# A nanobody against YlbF from Halanaerobacter jeridensis

The target was the cell fate regulator YlbF, or possibly one domain of it: MSLEAKAENLADAIANSSEFEELKDAEAKLEENEEAQSIMQKFQSKQQQVQMMQQTGQEIDEDVKEELQSLRSEMQDNDVISELMSKQQEFNKIMEEVNNVLSTAIQGEEEDCGHDHGGCAGGCC

The starting binder was a 113-residue nanobody: EVQLVESGGGVVQPGGSLRLSCVASRIEFPPLLMAWYRQTPGNQRDWLATISLFGNINYADSVKGRFTVSRDNAKNTVYLQMNSLRPEDTALYYCRDEILDYWGQGTLVTVSS

Computed backbone of the complex, before any changes:
Amino acid sequence: MSLEAKAENLADAIANSSEFEELKDAEAKLEENEEAQSIMQKFQSKQQQVQMMQQTGQEIDEDVKEELQSLRSEMQDNDVISELMSKQQEFNKIMEEVNNVLSTAIQGEEEDCGHDHGGCAGGCC
Amino acid sequence: EVQLVESGGGVVQPGGSLRLSCVASRIEFPPLLMAWYRQTPGNQRDWLATISLFGNINYADSVKGRFTVSRDNAKNTVYLQMNSLRPEDTALYYCRDEILDYWGQGTLVTVSS
């Protein structure tokens, strides 16, 4: 099986995972809730501002921090957003595991994860 | 008030890997934006990466491809996986809540043969 075919199998496994499907379901509930949508759109906009500030070496503006603190309170009070957070976290765990496997394999070519191996149950660290 | 504690630092040979952890405690809601920084003596703290509440990550160019950030909101923990470490990665590593401006006390990473 070619490398591309194996990569496609991994992508299919991710796309068919229960964690991904539950995340999509939570996103669908968000799309039906105008208050939750408004909160998330504001967060995304402010997150993009922070990204630009950090990439250019700037400190985050105090007014951006204040807006994010207000959004944090609104998110805490919204059940649709709280569910989305939970489902996103479960999906992120899967993606972290995939990422760790790939990174360890590539980085461990010569080392083969032999160093502090005592804690590496289940294979190469 | 929020308390951040980094761990996982240590001494490693060039080419090695380390995973740092940052645990947030005394918190009622996961931090919206958590970041990793590092500092060498005599220099300002350098931004490395920021991870959002929902897992969106932005990396500094200097670490892209070698470092990976993740978070576990159930444990209020953010991780920094560092691979292909080099002597120039030797630094004190900090996590920061970018919104509330809280810093951990730092964990030392030393990369030397």
């Amino acid at each position: 099986m070619s490398l591309e075919a194996k990569a496609e199998n991994l992508a299919d496994a991710i796309a068919n995972s229960s964690e991904f499907e539950e995340l999509k379901d939570a996103e669908a509930k968000l799309e039906e809730n105008e208050e939750a949508q408004s909160i998330m759109q504001k967060f995304q906009s402010k997150q993009q501002q922070v990204q630009m500030m950090q990439q250019t070496g700037q400190e985050i503006d105090e007014d951006v921090k204040e807006e994010l603190q207000s959004l944090r309170s609104e998110m805490q009070d919204n059940d649709v957003i709280s569910e989305l957070m939970s489902k996103q976290q479960e999906f992120n765990k899967i993606m972290e595991e995939v990422n760790n496997v790939l990174s360890t394999a590539i980085q461990g070519e010569e080392e083969d994860c032999g160093h502090d191996h005592g804690g590496c149950a289940g294979g190469c660290c | 008030e929020v308390q951040l504690v980094e761990s996982g630092g240590g001494v490693v040979q060039p080419g090695g890997s380390l995973r740092l952890s940052c645990v947030a405690s005394r918190i009622e809601f996961p931090p919206l934006l958590m970041a990793w920084y590092r500092q060498t003596p005599g220099n300002q703290r350098d931004w490395l990466a920021t991870i959002s509440l929902f897992g969106n990550i932005n990396y500094a160019d200097s670490v892209k491809g070698r470092f990976t950030v993740s978070r576990d909101n159930a444990k209020n923990t953010v991780y920094l996986q560092m691979n292909s470490l080099r002597p120039e990665d030797t630094a004190l590593y900090y996590c920061r809540d970018e919104i509330l401006d809280y810093w951990g006390q730092g964990t030392l990473v030393t990369v030397s043969s």

The site was mostly helical. Target residues Met40, Phe43, Leu68, Met75, Leu84 and Met85 offered a hydrophobic surface to the binder's CDR1 and CDR2 loops. Glutamines lay around it, and target Glu62 and Lys65 faced CDR3. Numbering is sequential along each chain and follows no antibody scheme.

All structures were modelled, and all binding outcomes were predicted from those models rather than measured. Each mutant was compared with the reference, the best design up to that point.

## 1. Position 32 in CDR1

Changing leucine 32 to glutamine gave a binder predicted to be far looser than the reference. Leu32 had rested against target Phe43, Leu68 and Arg72, whereas the mutant could not be placed reliably. A polar amide probably suited this largely hydrophobic spot poorly.

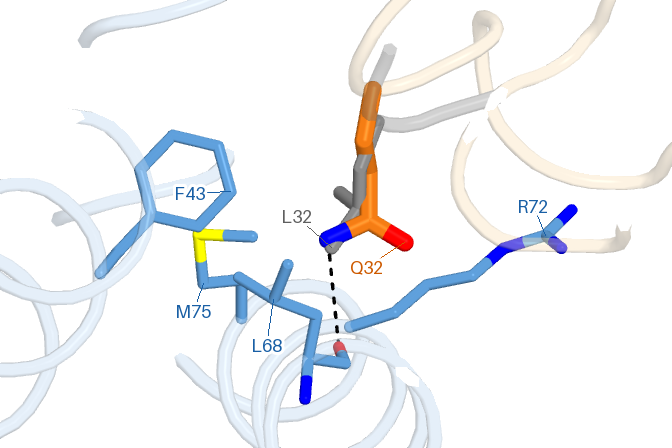
Leucine 32 to glutamine near target Phe43, Leu68, Arg72 and Met75, with the old side chain gray, the new one orange and target residues blue. Here and below, any dashes link polar atoms that lie close in one sampled model; the text follows the consensus of the predictions, so the two can differ.

## 2. Positions 32 and 33 in CDR1

For leucine 32 to lysine with leucine 33 to methionine, the model indicated severely impaired binding. Leu33 had touched target Val50, but no dependable complex emerged to show new contacts. A positive charge near target Arg72 and Phe43 was a plausible liability, though the two substitutions were not separated.

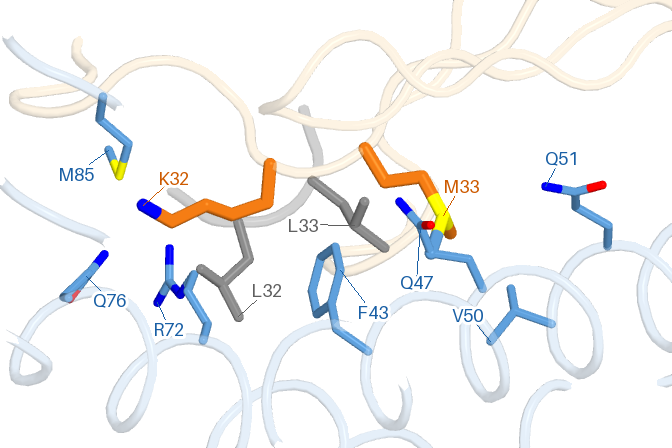
Leucine 32 to lysine and leucine 33 to methionine near target Phe43, Val50 and Arg72.

## 3. Position 33 in CDR1

With leucine 33 changed to phenylalanine, predicted binding rose. Leucine had reached only target Val50, while the ring also met Phe43, Gln47 and Leu68. Binder Thr50 additionally settled against target Gln54. The larger side chain apparently filled spare room, and this mutant became the reference.

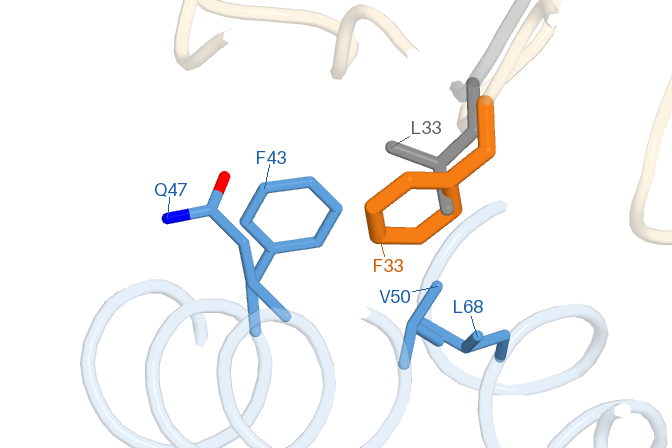
Leucine 33 to phenylalanine among target Phe43, Gln47, Val50 and Leu68.

## 4. Position 30 in CDR1

Proline 30 to glutamine made the nanobody bind far worse in the prediction. Proline had lain against target Met85, whereas glutamine only grazed Met85 and Gln89. Losing that nonpolar contact may have mattered, as may losing proline's restraint on the loop.

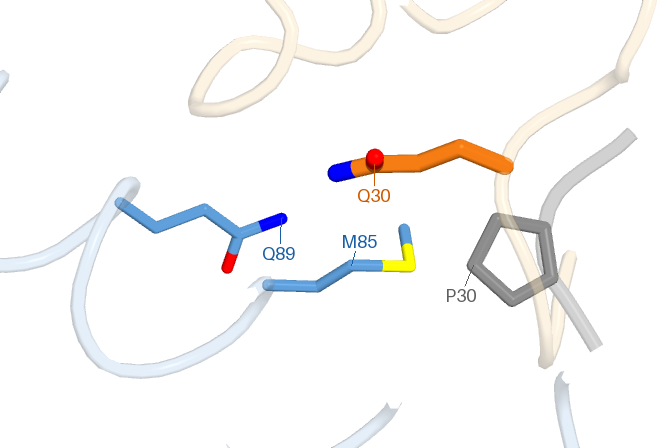
Proline 30 to glutamine beside target Met85 and Gln89.

## 5. Position 29 in CDR1

Changing phenylalanine 29 to asparagine produced a looser predicted binder. The ring had spanned target Arg72, Met75, Gln76 and Met85; asparagine offered just a hydrogen bond to Gln76. Binder Pro30 also lost target Met85. One polar link seemed a poor exchange for broad packing.

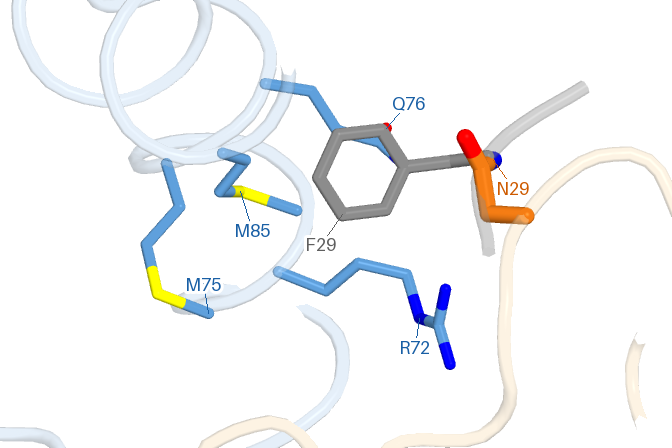
Phenylalanine 29 to asparagine near target Arg72, Met75, Gln76 and Met85.

## 6. Position 28 in CDR1

Modelling glutamate 28 to serine showed essentially unaltered binding. Glutamate had only brushed target Gln76, and serine was similarly marginal beside Arg72 and Gln76. With little contact to lose, the charge appeared dispensable. The reference kept Glu28.

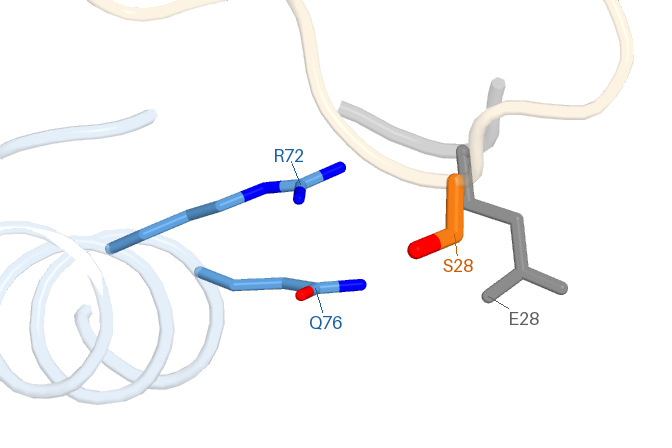
Glutamate 28 to serine near target Arg72 and Gln76.

## 7. Positions 52 and 54 in CDR2

With serine 52 changed to leucine and phenylalanine 54 to valine, predicted binding fell steeply. Ser52 had hydrogen-bonded to target Gln47, and Phe54 had nestled among Met40, Phe43, Leu84 and Met85. The mutant's placement was uncertain. Leucine could not make that hydrogen bond and valine had less reach, so either could have contributed.

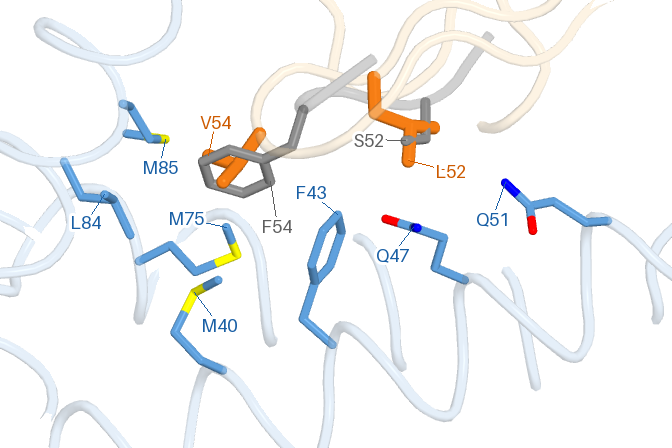
Serine 52 to leucine and phenylalanine 54 to valine near target Met40, Phe43, Gln47, Leu84 and Met85.

## 8. Positions 29 and 98 in CDR1 and CDR3

Phenylalanine 29 to threonine with glutamate 98 to glutamine made predicted binding far worse. Thr29 traded the ring's packing for hydrogen bonds to target Arg72 and Gln76, and the binder shifted. Gln98 preserved glutamate's hydrogen bond to target Gln54 and contact with Ile60. This cast suspicion on position 29 without isolating it.

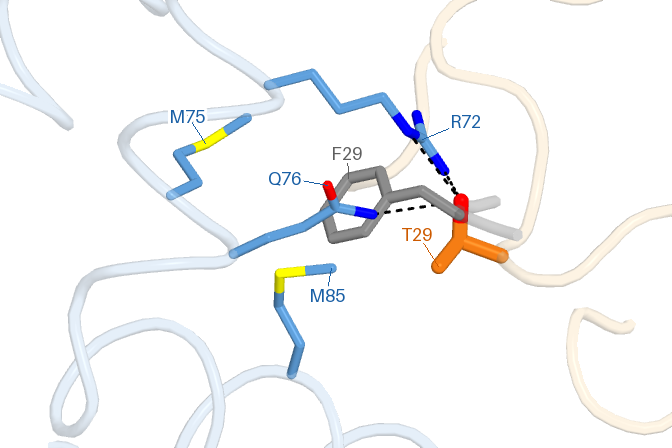
Phenylalanine 29 to threonine near target Arg72, Met75, Gln76 and Met85.

## 9. Positions 32 and 54 in CDR1 and CDR2

Changing leucine 32 and phenylalanine 54 both to tryptophan gave a far looser predicted binder. Both original residues had leaned on target Phe43, and the mutant yielded no trustworthy arrangement. Two bulky indoles may have overcrowded that surface, though one alone might have been responsible.

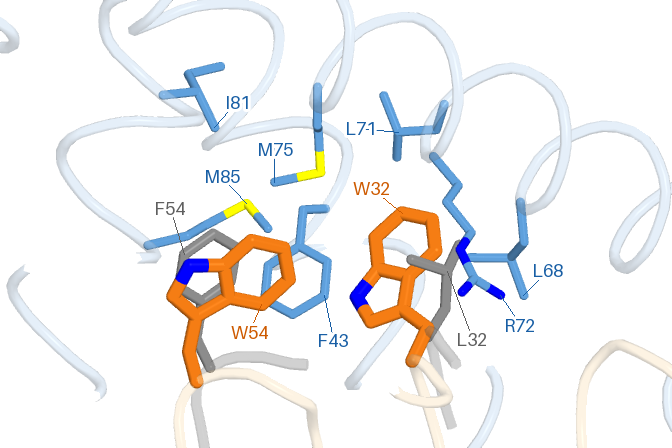
Leucine 32 and phenylalanine 54 to tryptophan near target Phe43, Leu68, Met75 and Met85.

## 10. Positions 29 and 50 in CDR1 and CDR2

For phenylalanine 29 to aspartate with threonine 50 to lysine, the model returned greatly impaired binding. No reliable complex was found. Aspartate put a charge where the ring had covered target Met75 and Met85, while long lysine replaced a compact hydrogen-bonding partner of target Gln54. Their individual costs remained unknown.

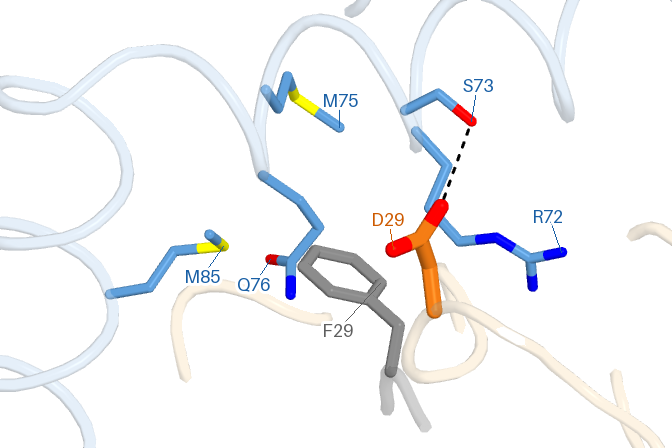
Phenylalanine 29 to aspartate near target Arg72, Met75, Gln76 and Met85.

## 11. Positions 29 and 98 in CDR1 and CDR3

With phenylalanine 29 changed to tyrosine and glutamate 98 to arginine, predicted binding dropped sharply. Tyr29 retained target Arg72 and Gln76 but lost both methionines, and binder Leu32 lost target Phe43. Arg98 still engaged target Gln54 and Ile60. The added hydroxyl may have displaced the ring, although the charge reversal could also have contributed.

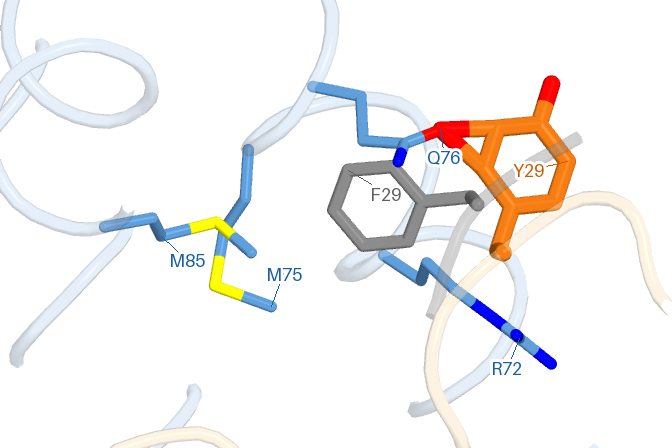
Phenylalanine 29 to tyrosine near target Arg72, Met75, Gln76 and Met85.

## 12. Position 100 in CDR3

Leucine 100 to glycine made no real difference to predicted binding. Leucine's contact with target Gln69 all but vanished. Elsewhere, binder Trp47 gained a hydrogen bond to target Gln54, and binder Arg19 lost its salt bridge to target Glu96. Leucine seemed to add little, but stayed in the reference.

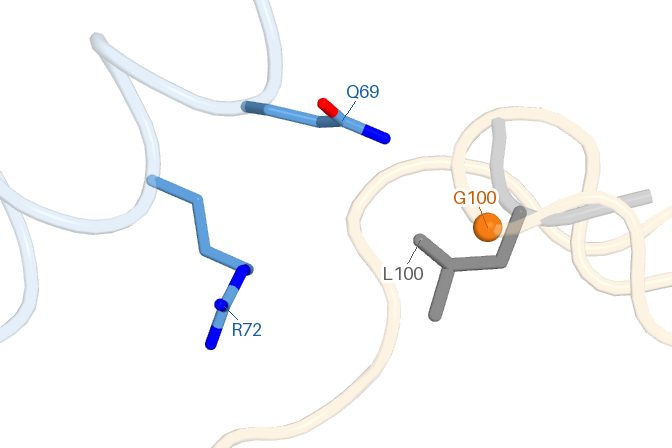
Leucine 100 to glycine near target Gln69 and Arg72.

## 13. Position 101 in CDR3

Changing aspartate 101 to asparagine gave a binder predicted to be about as tight as the reference. Aspartate had formed a salt bridge with target Lys65 while sitting near the like-charged Glu62. Asparagine hydrogen-bonded to Lys65 instead, so lost attraction and relieved repulsion may have cancelled.

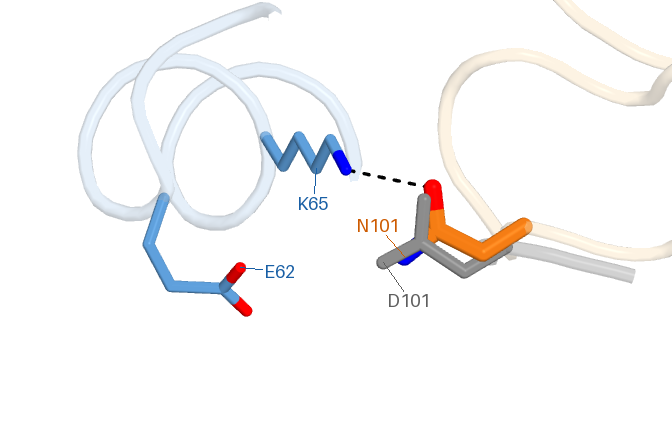
Aspartate 101 to asparagine beside target Glu62 and Lys65.

## 14. Positions 30 and 54 in CDR1 and CDR2

Modelling proline 30 to leucine with phenylalanine 54 to methionine showed heavily impaired binding. Leu30 left target Met85 for Gln76, adding a backbone hydrogen bond. Met54 retained the ring's partners and added target Met75. However, the binder shifted: its Phe29 lost target Met75 and Met85, and its Phe33 lost Val50. Those losses may have outweighed the gains, with neither substitution individually accountable.

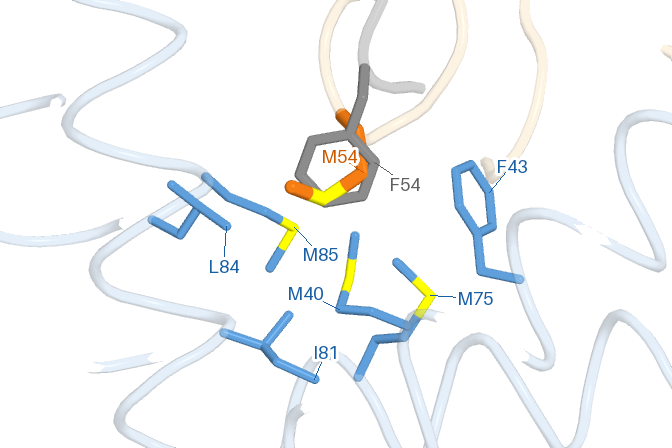
Phenylalanine 54 to methionine among target Met40, Phe43, Met75, Leu84 and Met85.

## 15. Position 101 in CDR3

With aspartate 101 changed to lysine, predicted binding stayed level. Lysine gave up the bridge to target Lys65, instead lying against Ile60 and hydrogen-bonding to its backbone. Binder Leu53 and Phe54 gained some packing, while Leu32 and Ile99 lost some. Tolerance of the opposite charge suggested that the salt bridge was not essential.

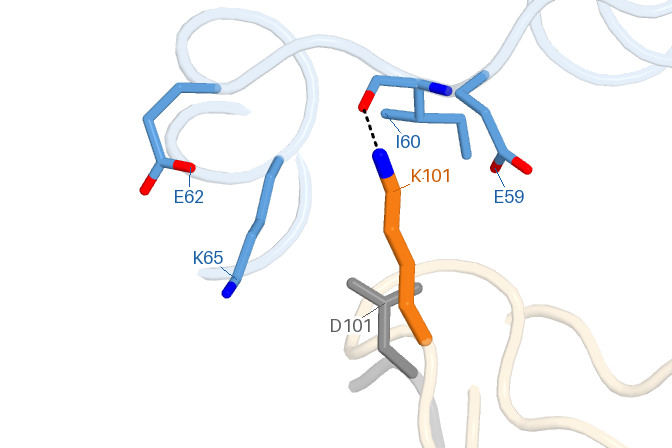
Aspartate 101 to lysine near target Glu59, Ile60, Glu62 and Lys65.

## 16. Position 101 in CDR3

Aspartate 101 to serine left the nanobody binding no differently in the prediction. Like asparagine, serine replaced the salt bridge with a hydrogen bond to target Lys65 and removed the charge near Glu62. The position appeared to accept varied polar residues, and the reference retained Asp101.

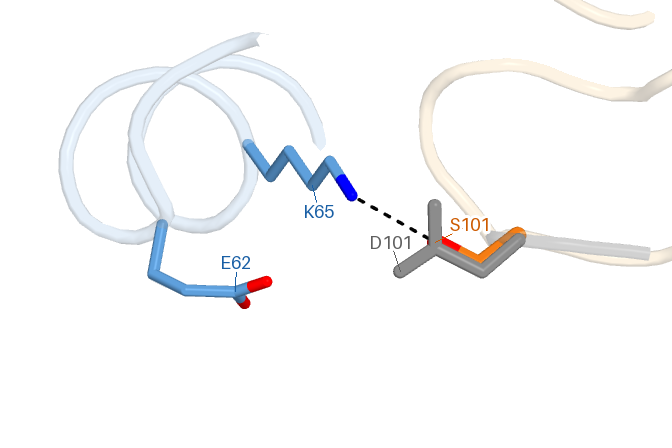
Aspartate 101 to serine beside target Glu62 and Lys65.

## 17. Positions 28 and 53 in CDR1 and CDR2

Changing glutamate 28 to threonine and leucine 53 to isoleucine produced a tighter predicted binder. Thr28, like glutamate, scarcely reached the target. Ile53 kept leucine's contact with target Met85 and added Phe43. Binder Leu32 and Phe54 both gained target Met75, and Phe54 formed a backbone hydrogen bond to target Asn92, although binder Ser52 lost packing against Gln47. The hydrophobic cluster seemed better seated, and both substitutions entered the reference.

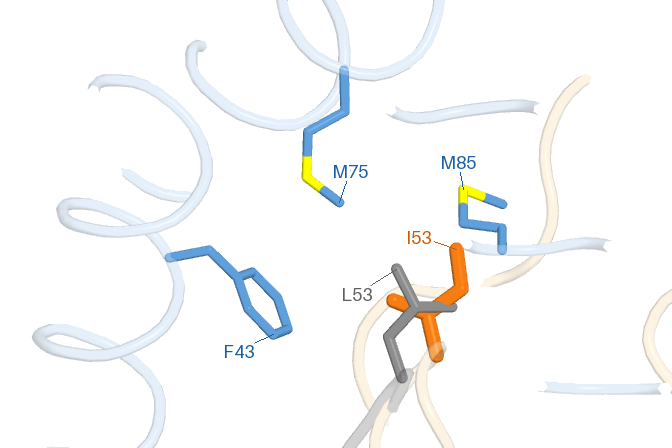
Leucine 53 to isoleucine near target Phe43, Met75 and Met85.

## 18. Position 53 in CDR2

For isoleucine 53 to leucine, with Thr28 retained, the model indicated impaired binding. Leucine touched target Met75 and Met85 but not Phe43. Binder Leu32 lost target Met75, and the backbone bond from binder Phe54 to target Asn92 disappeared. This reversal isolated a benefit from isoleucine, whose branching near the backbone probably fitted the cluster better. Ile53 stayed.

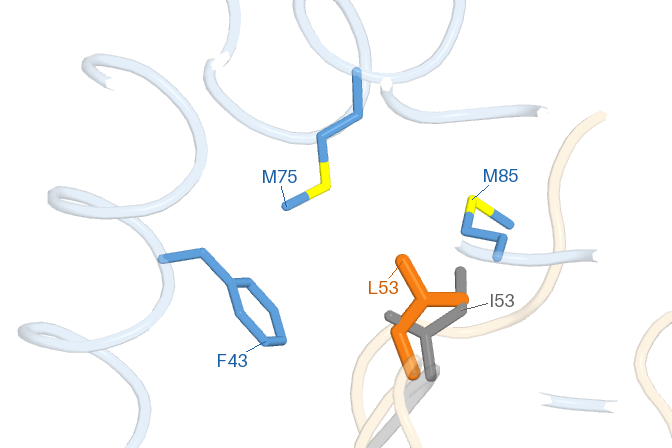
Isoleucine 53 to leucine near target Phe43, Met75 and Met85.

## The resulting design and the target's preferences

The best design was mutant 17: EVQLVESGGGVVQPGGSLRLSCVASRITFPPLFMAWYRQTPGNQRDWLATISIFGNINYADSVKGRFTVSRDNAKNTVYLQMNSLRPEDTALYYCRDEILDYWGQGTLVTVSS

It carried glutamate 28 to threonine, leucine 33 to phenylalanine and leucine 53 to isoleucine. It was predicted to bind far better than the start, with a confidently modelled interface.

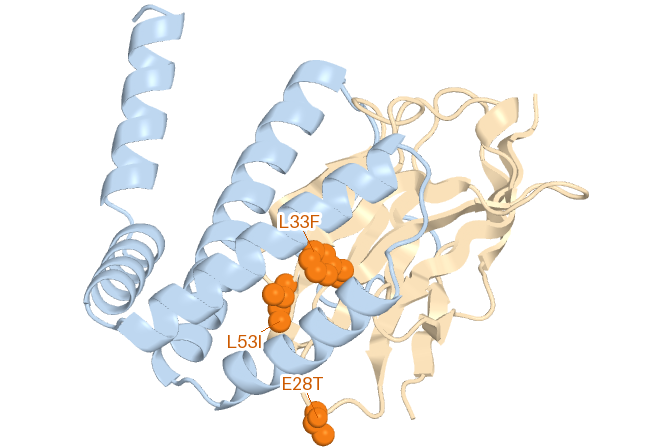
The whole final complex, with the target pale blue, the binder pale orange and side chains that differ from the start as orange spheres.

The predictions favored close nonpolar packing around target Phe43, Leu68, Met75 and Met85. On the binder, that meant phenylalanine at 29 and 33, proline at 30, leucine at 32 and isoleucine at 53, each supported by a single substitution. Phe54 looked central too, but was only changed alongside other residues. The same caveat applied to binder Thr50, Ser52 and Glu98, which hydrogen-bonded to target Gln47 or Gln54. Binder positions 28, 100 and 101 were tolerant of the replacements tried.

The predictions argued against polar side chains at binder positions 29, 30 and 32, and against trading packing for a hydrogen bond. Indiscriminate bulk also looked risky: a larger ring helped at 33, but paired tryptophans at 32 and 54 fared very poorly.